# Side-chain changes in a minibinder against a tautomerase domain protein

The target is a 4-oxalocrotonate tautomerase domain-containing protein.

Target sequence: MPHLTVQIREEALDGSVEPKLIRALTEAVAAVVGEWARPVAVVELLGVPEHRWGTGGIPGRAPAPVVTLNMREGGLTHPRIPDAPARLIGSLTEAVVTVFGEAVRGDVTVLIVGVPAGRSGVGGEVV

Starting binder sequence: HWREALLRFMRRALRWRRRIGLTGLPSDREVEAAIDYFFMDEISQPPTPESRAQARALLRALLREYARQ

Folding the sequences together gives this model.
Amino acid sequence: MPHLTVQIREEALDGSVEPKLIRALTEAVAAVVGEWARPVAVVELLGVPEHRWGTGGIPGRAPAPVVTLNMREGGLTHPRIPDAPARLIGSLTEAVVTVFGEAVRGDVTVLIVGVPAGRSGVGGEVV
Amino acid sequence: HWREALLRFMRRALRWRRRIGLTGLPSDREVEAAIDYFFMDEISQPPTPESRAQARALLRALLREYARQ
């Protein structure tokens, strides 16, 4: 199950951005890993006020969103999805740019985290 | 056991499809893609010919039940 978290400056979450960004990120994952990701992908948007964002030890406004995708390692190395991590980085960056404009592209951070077998659970059971 | 997880996955996907206005049943091609996706994402192993046949039978039965509602 693909699971995304996004740290984003608080003021960017104005009620109108959220549905667009959730949809764009969901579509970005599905474009790489398949259509059946759409019904099950989770996106969480986490607003960060500027006094709680730091770079180089200095509080300050986030220049662009940070996107973290967690998914099972088997999906990231799957033979039917060559170069999945690189393709996901590109696809997710484009989704952010579509919502926030080209100027943020150079500052968007994407992290792809593979979850090894035996390390994900649902309802208290390993899945 | 993956059978219950597969049915849960498909029920969730069918509810989502209905919510967005896709009320038709998945095609046979879409069912095979769903099995491939499920085994990639939930099981992290490709289906064997046996597990694919079992998954297909389970999904076809679920879809027949769904179509009667």

Every structure and every verdict on binding here comes from computation, with nothing measured in a lab.

1. Q: What does A5->H + M40->Y do to the starting binder? A5, in helix 1, has no lasting contact with the target, while M40, in helix 2, rests against the target's G75, H78 and I81. A: The design comes out ahead in the prediction and becomes the parent, the best so far and the base for further changes. H5 reaches target V127, and Y40 lies against target H78 and P79, with a backbone hydrogen bond to G75. Binder D36 and E42 gain hydrogen bonds to target H78 and M1, respectively. Either change could be responsible for the gain.

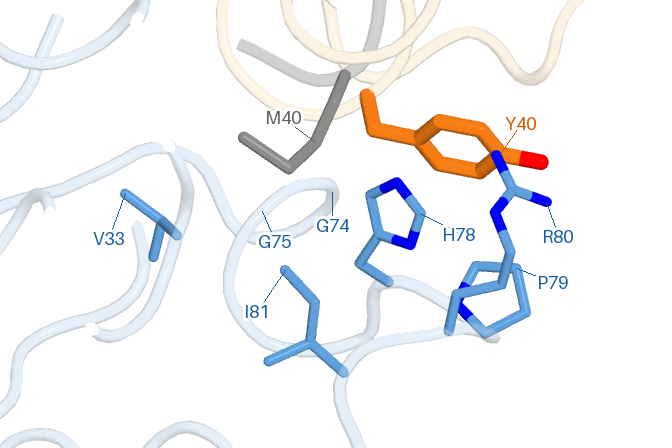
M40->Y near target G75, H78, P79 and I81, with the old side chain gray, the new one orange and target residues blue. These views use one predicted model apiece and draw its polar contacts as dashes; some don't hold up in repeat predictions, and the text doesn't count them.

2. Q: How does E30->D + Y40->M compare? In helix 2, E30 hydrogen bonds through its backbone to target W36 and sits near the like-charged E35. Y40 touches target G75, H78 and P79. A: It underperforms in silico. D30 keeps the same contacts, while M40 trades target P79 and the G75 hydrogen bond for V33 and I81. Hydrogen bonds from binder D36 to target H78 and binder S44 to target G74 also go, so position 40 is the likelier cause.

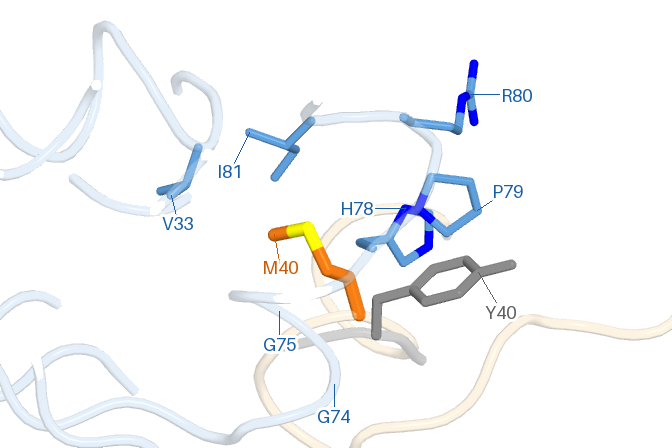
Y40->M among target V33, G75, H78, P79 and I81.

3. Q: Binder F9, in helix 1, lies against target W36 and V40. What happens with F9->Q? A: The design is far less likely to bind, by the model, and no reliable bound structure emerges. A polar amide is probably a poor substitute for a phenyl ring against these two hydrophobic side chains.

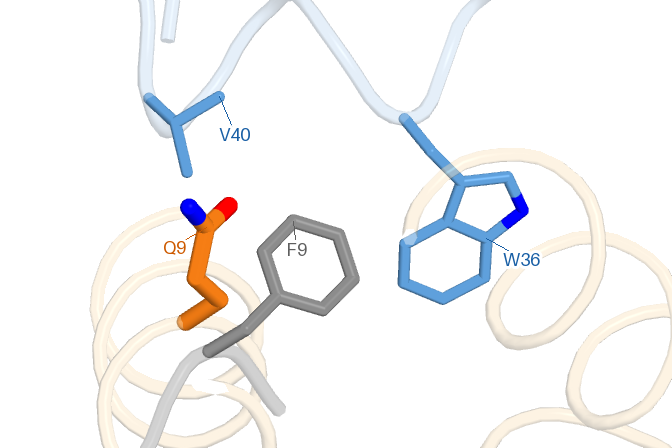
F9->Q beside target W36 and V40.

4. Q: What about Y37->F, which takes the hydroxyl off a helix 2 ring touching target W36, A37 and V40? A: The prediction is essentially level, and the parent keeps Y37. Phenylalanine meets the same residues, suggesting that the ring does the work and the hydroxyl adds little.

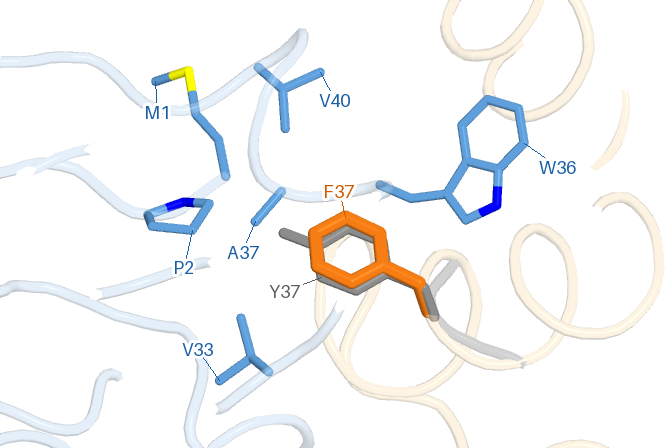
Y37->F with target W36, A37 and V40.

5. Q: Binder A34, in helix 2, also touches target W36. How does A34->K fare? A: It falls far behind in the prediction, with no convincing placement on the target. A space that suits a methyl group may be unable to take a long, charged side chain.

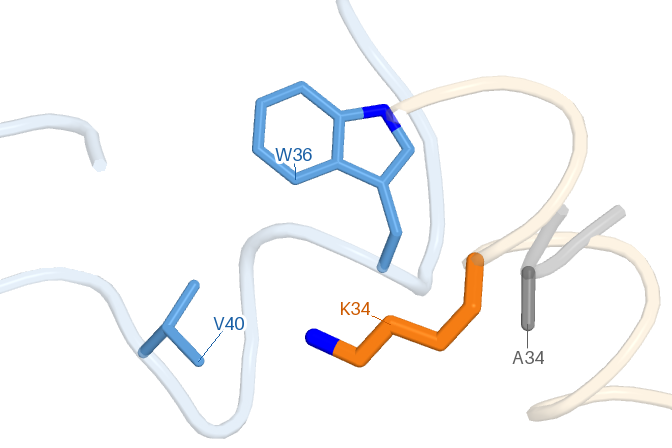
A34->K next to target W36 and V40.

6. Q: What follows from W16->V in helix 1, where the tryptophan covers target R38 and P39? A: The change is computed to be unfavorable. Valine still meets P39 but loses R38, probably because it is too short to lie along the arginine as the broad indole ring can.

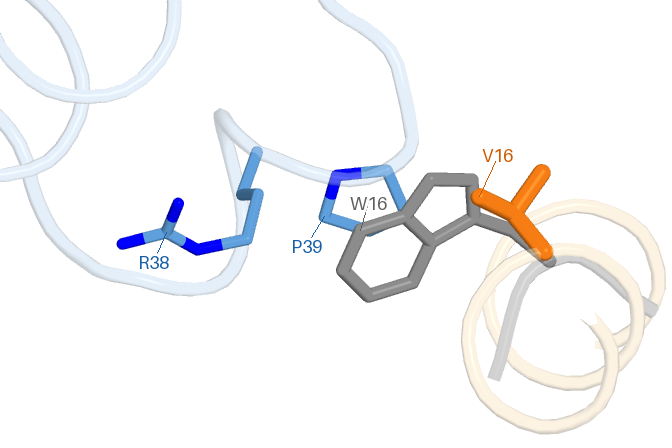
W16->V facing target R38 and P39.

7. Q: Binder Y40 leans on target H78 and P79 and makes a backbone hydrogen bond with G75. What does Y40->S do? A: It is predicted to destabilize the complex. Serine keeps the G75 bond and the H78 contact but loses P79, and binder D36 no longer hydrogen bonds to target H78. A new backbone bond between binder D41 and target M1 apparently cannot make up for tyrosine's fit against this loop.

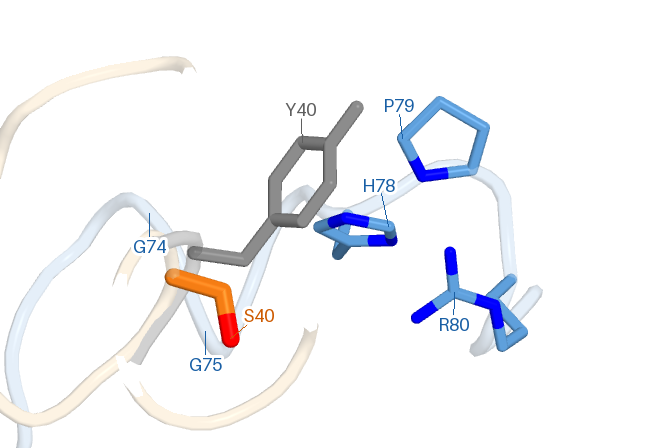
Y40->S alongside target G75, H78 and P79.

8. Q: Where does E30->V + Y40->I land? It replaces both the glutamate near target E35 and W36 and the tyrosine on target H78 and P79. A: It underperforms badly in silico, leaving no trustworthy complex to inspect. Both new side chains branch at the beta carbon, which may sit poorly in helix 2, but their effects cannot be separated.

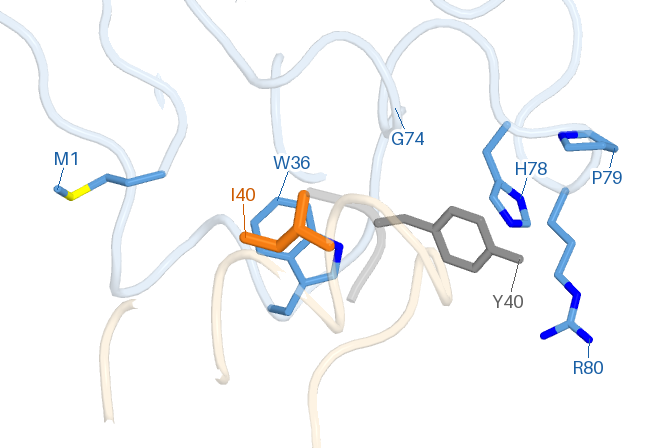
Y40->I near target H78, P79 and R80.

9. Q: What is the effect of D36->N + Y40->S? In helix 2, D36 hydrogen bonds to target H78 and forms a salt bridge with R80, on the same loop that binder Y40 touches. A: The pair is computed to be strongly unfavorable. N36 only grazes target R80, and S40 again misses target P79. Serine alone costs less in design 7, so the extra drop points to D36->N, probably through loss of the salt bridge.

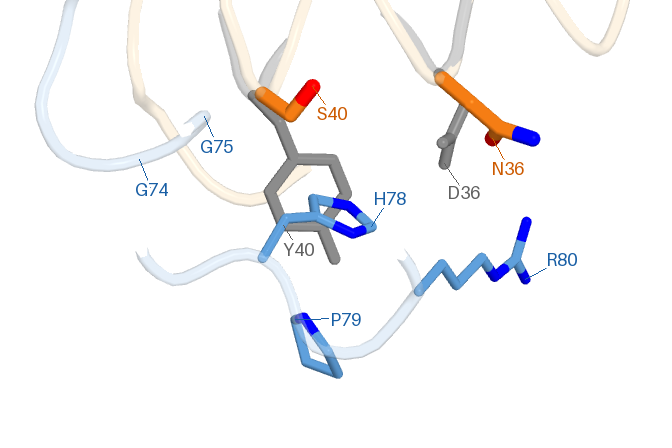
D36->N + Y40->S with target H78, P79 and R80.

10. Q: Binder E4, early in helix 1, has no consistent partner on the target. What does the charge reversal E4->R bring? A: It is predicted to stabilize the complex, and this design becomes the parent. R4 forms a salt bridge with target E125, and binder H5 gains a hydrogen bond to that glutamate and a contact with target V122. Farther off, binder D41 gains a backbone bond to target M1, while binder S44 loses its bond to target G74. The complementary charge plausibly draws this end of the helix toward the target's C-terminal tail.

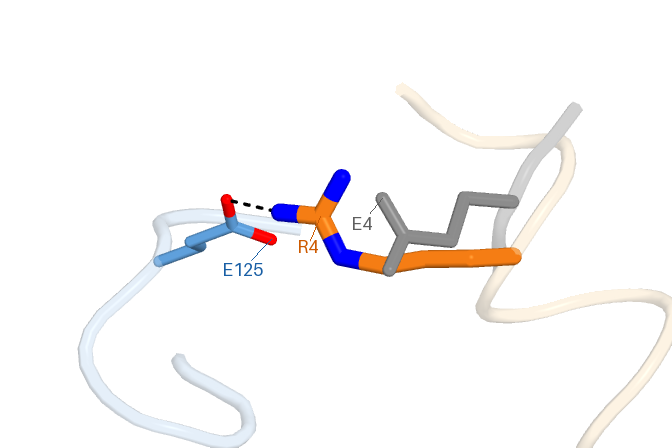
E4->R opposite target E125.

11. Q: With binder H5 now touching target V122 and V127 and hydrogen bonding to E125, how does H5->Q perform? A: By the model, the design is less likely to bind. Q5 merely brushes V127, and the binder loop residues I43 and S44 lose their contacts with that valine, S44 also leaving target A117. The flat histidine ring seems to combine packing and hydrogen bonding in a way that flexible glutamine does not.

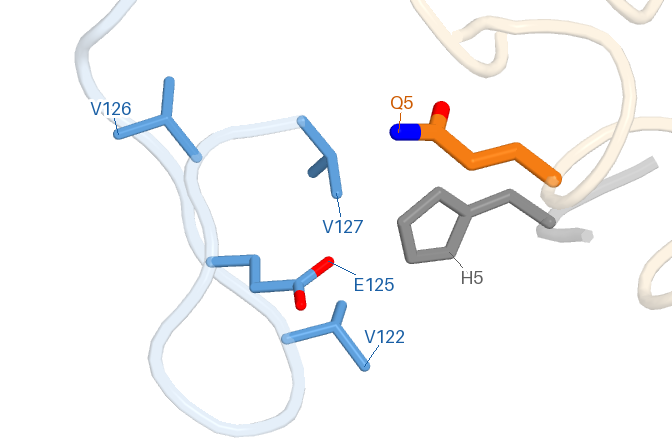
H5->Q by target V122, E125 and V127.

12. Q: What comes of A13->L, at a helix 1 position lying against target W36 and P39? A: The design comes out far behind in the prediction, and its binding arrangement is uncertain. Leucine keeps the site hydrophobic, so the likely problem is bulk where the helix passes close to the target.

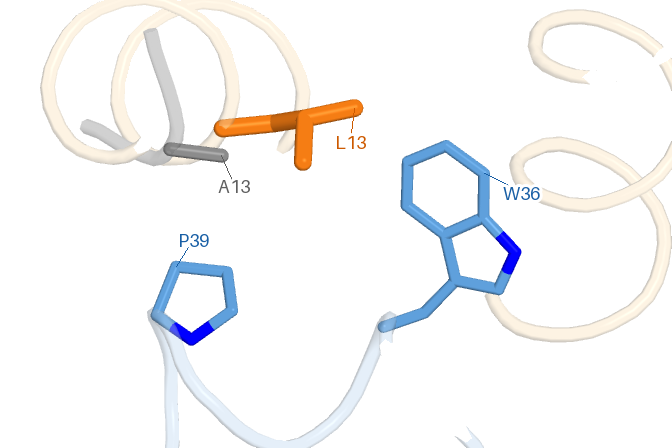
A13->L against target W36 and P39.

13. Q: Binder Y40 contacts target G74, H78 and P79, with its backbone bonded to G75. How does Y40->W compare? A: It is predicted to destabilize the complex greatly. W40 retains the G75, H78 and P79 contacts, and binder E42 even gains a salt bridge with target R72. However, binder H5 loses target V122 and E125, and binder D41 loses its backbone bond to target M1. The local contacts do not explain so large a drop, though the bigger ring may shift the whole binder.

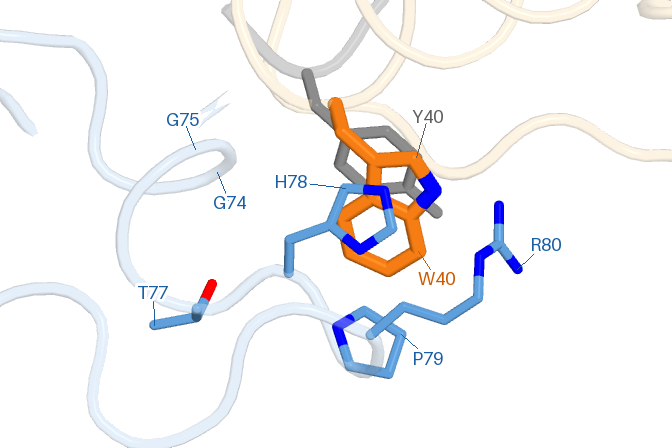
Y40->W among target G74, G75, H78 and P79.

14. Q: What about H1->R + Y37->L? The binder's first residue only skims target E125 and V126, while Y37 sits on target W36, A37 and V40. A: Binding is much less likely, by the model, which yields no dependable complex. Losing the ring at 37 is the more plausible cause, given how little H1 touches, but neither change is tested alone.

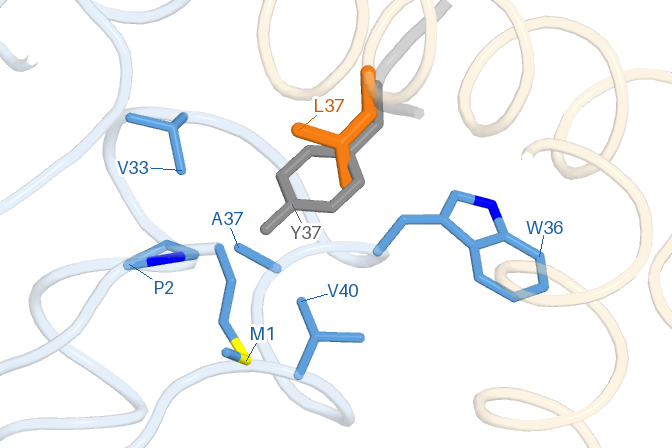
Y37->L near target W36, A37 and V40.

15. Q: Binder D41, near the end of helix 2, hydrogen bonds to target M1 and R72 through its backbone. What happens with D41->F? A: The design outperforms the parent in silico and takes its place. Both backbone bonds remain, and the ring settles against target V33, M71, G75, H78 and I81. It probably fills a largely hydrophobic pocket that the charged aspartate leaves unused.

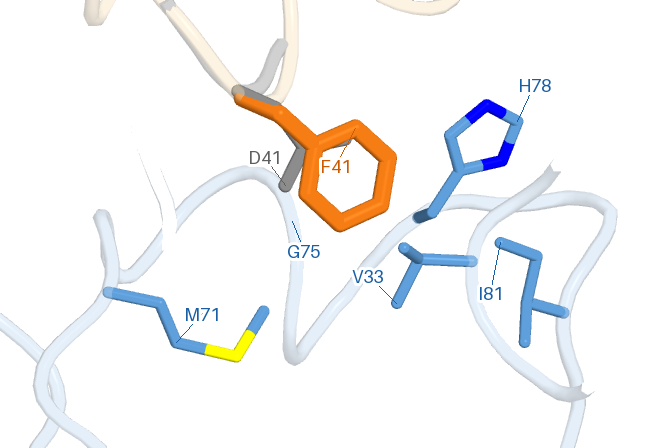
D41->F with target V33, M71, G75, H78 and I81.

16. Q: With F41 next door, what does Y40->S do? The tyrosine still rests on target H78 and P79 and bonds to the G75 backbone. A: This design comes out behind in the prediction. S40 hydrogen bonds to target H78, but the packing and the G75 bond disappear, as does binder D36's bond to that histidine. The rings at 40 and 41 appear to do separate jobs.

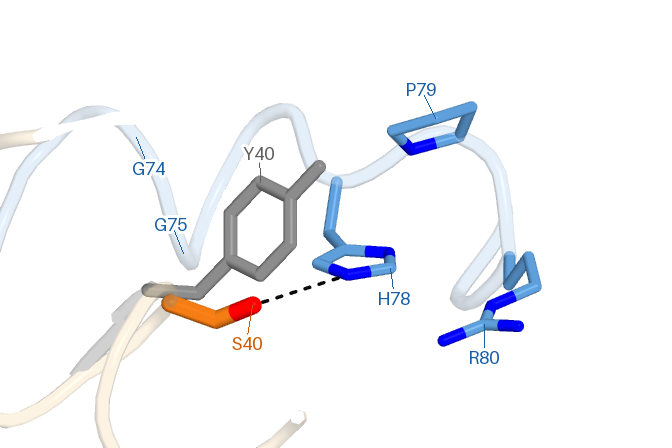
Y40->S beside target G75, H78 and P79.

17. Q: How does E30->R + Y37->F fare? E30 lies near target E35 with its backbone bonded to W36, and Y37 touches target W36, A37 and V40. A: It roughly ties in silico, so the parent stays. R30 keeps the backbone bond and forms a salt bridge with target E35, while F37 keeps its contacts and adds target P2. These additions bring no clear predicted gain, perhaps because a salt bridge exposed to water is often worth little.

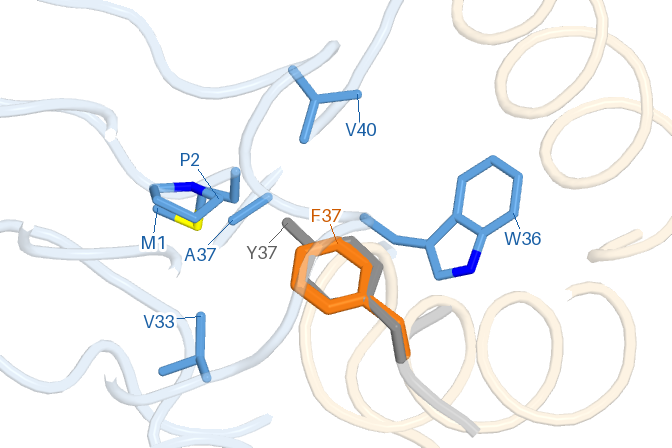
Y37->F among target P2, W36, A37 and V40.

The best overall is design 15, which carries E4->R + A5->H + M40->Y + D41->F. It comes out far ahead of the starting binder in the prediction, and its interface is modelled with confidence.

Final binder sequence: HWRRHLLRFMRRALRWRRRIGLTGLPSDREVEAAIDYFFYFEISQPPTPESRAQARALLRALLREYARQ

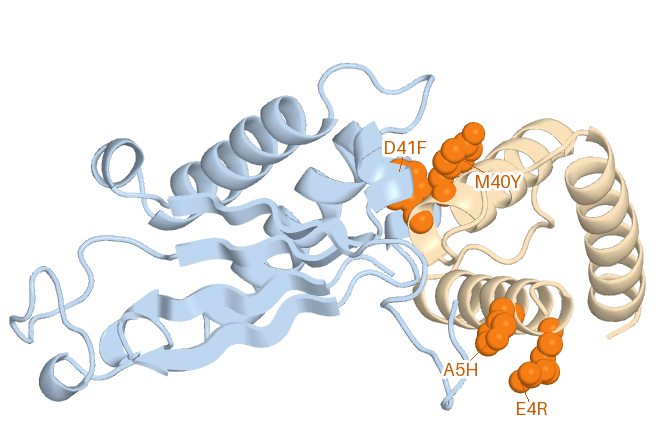
The whole final complex, with the target pale blue, the binder pale orange and the side chains that differ from the start as orange spheres.

The predictions favor a binder that surrounds target W36, P39 and V40 with a close-fitting hydrophobic surface. On the binder, that means phenylalanine at 9, tyrosine or phenylalanine at 37, small alanines at 13 and 34, and tryptophan at 16 to reach target R38. Around target H78, they favor binder F41 in the hydrophobic pocket, Y40 against the loop, and a negative D36 paired with target R80. At the target's tail, they favor binder R4 and H5, which together engage target V122, E125 and V127.

The changes to avoid, by the same predictions, are a polar residue at binder position 9, long side chains at 13 or 34, a short one at 16, glutamine at 5 and probably loss of the charge at 36. Position 40 appears to need a particular fit, since both the smaller serine and the larger tryptophan fall behind tyrosine.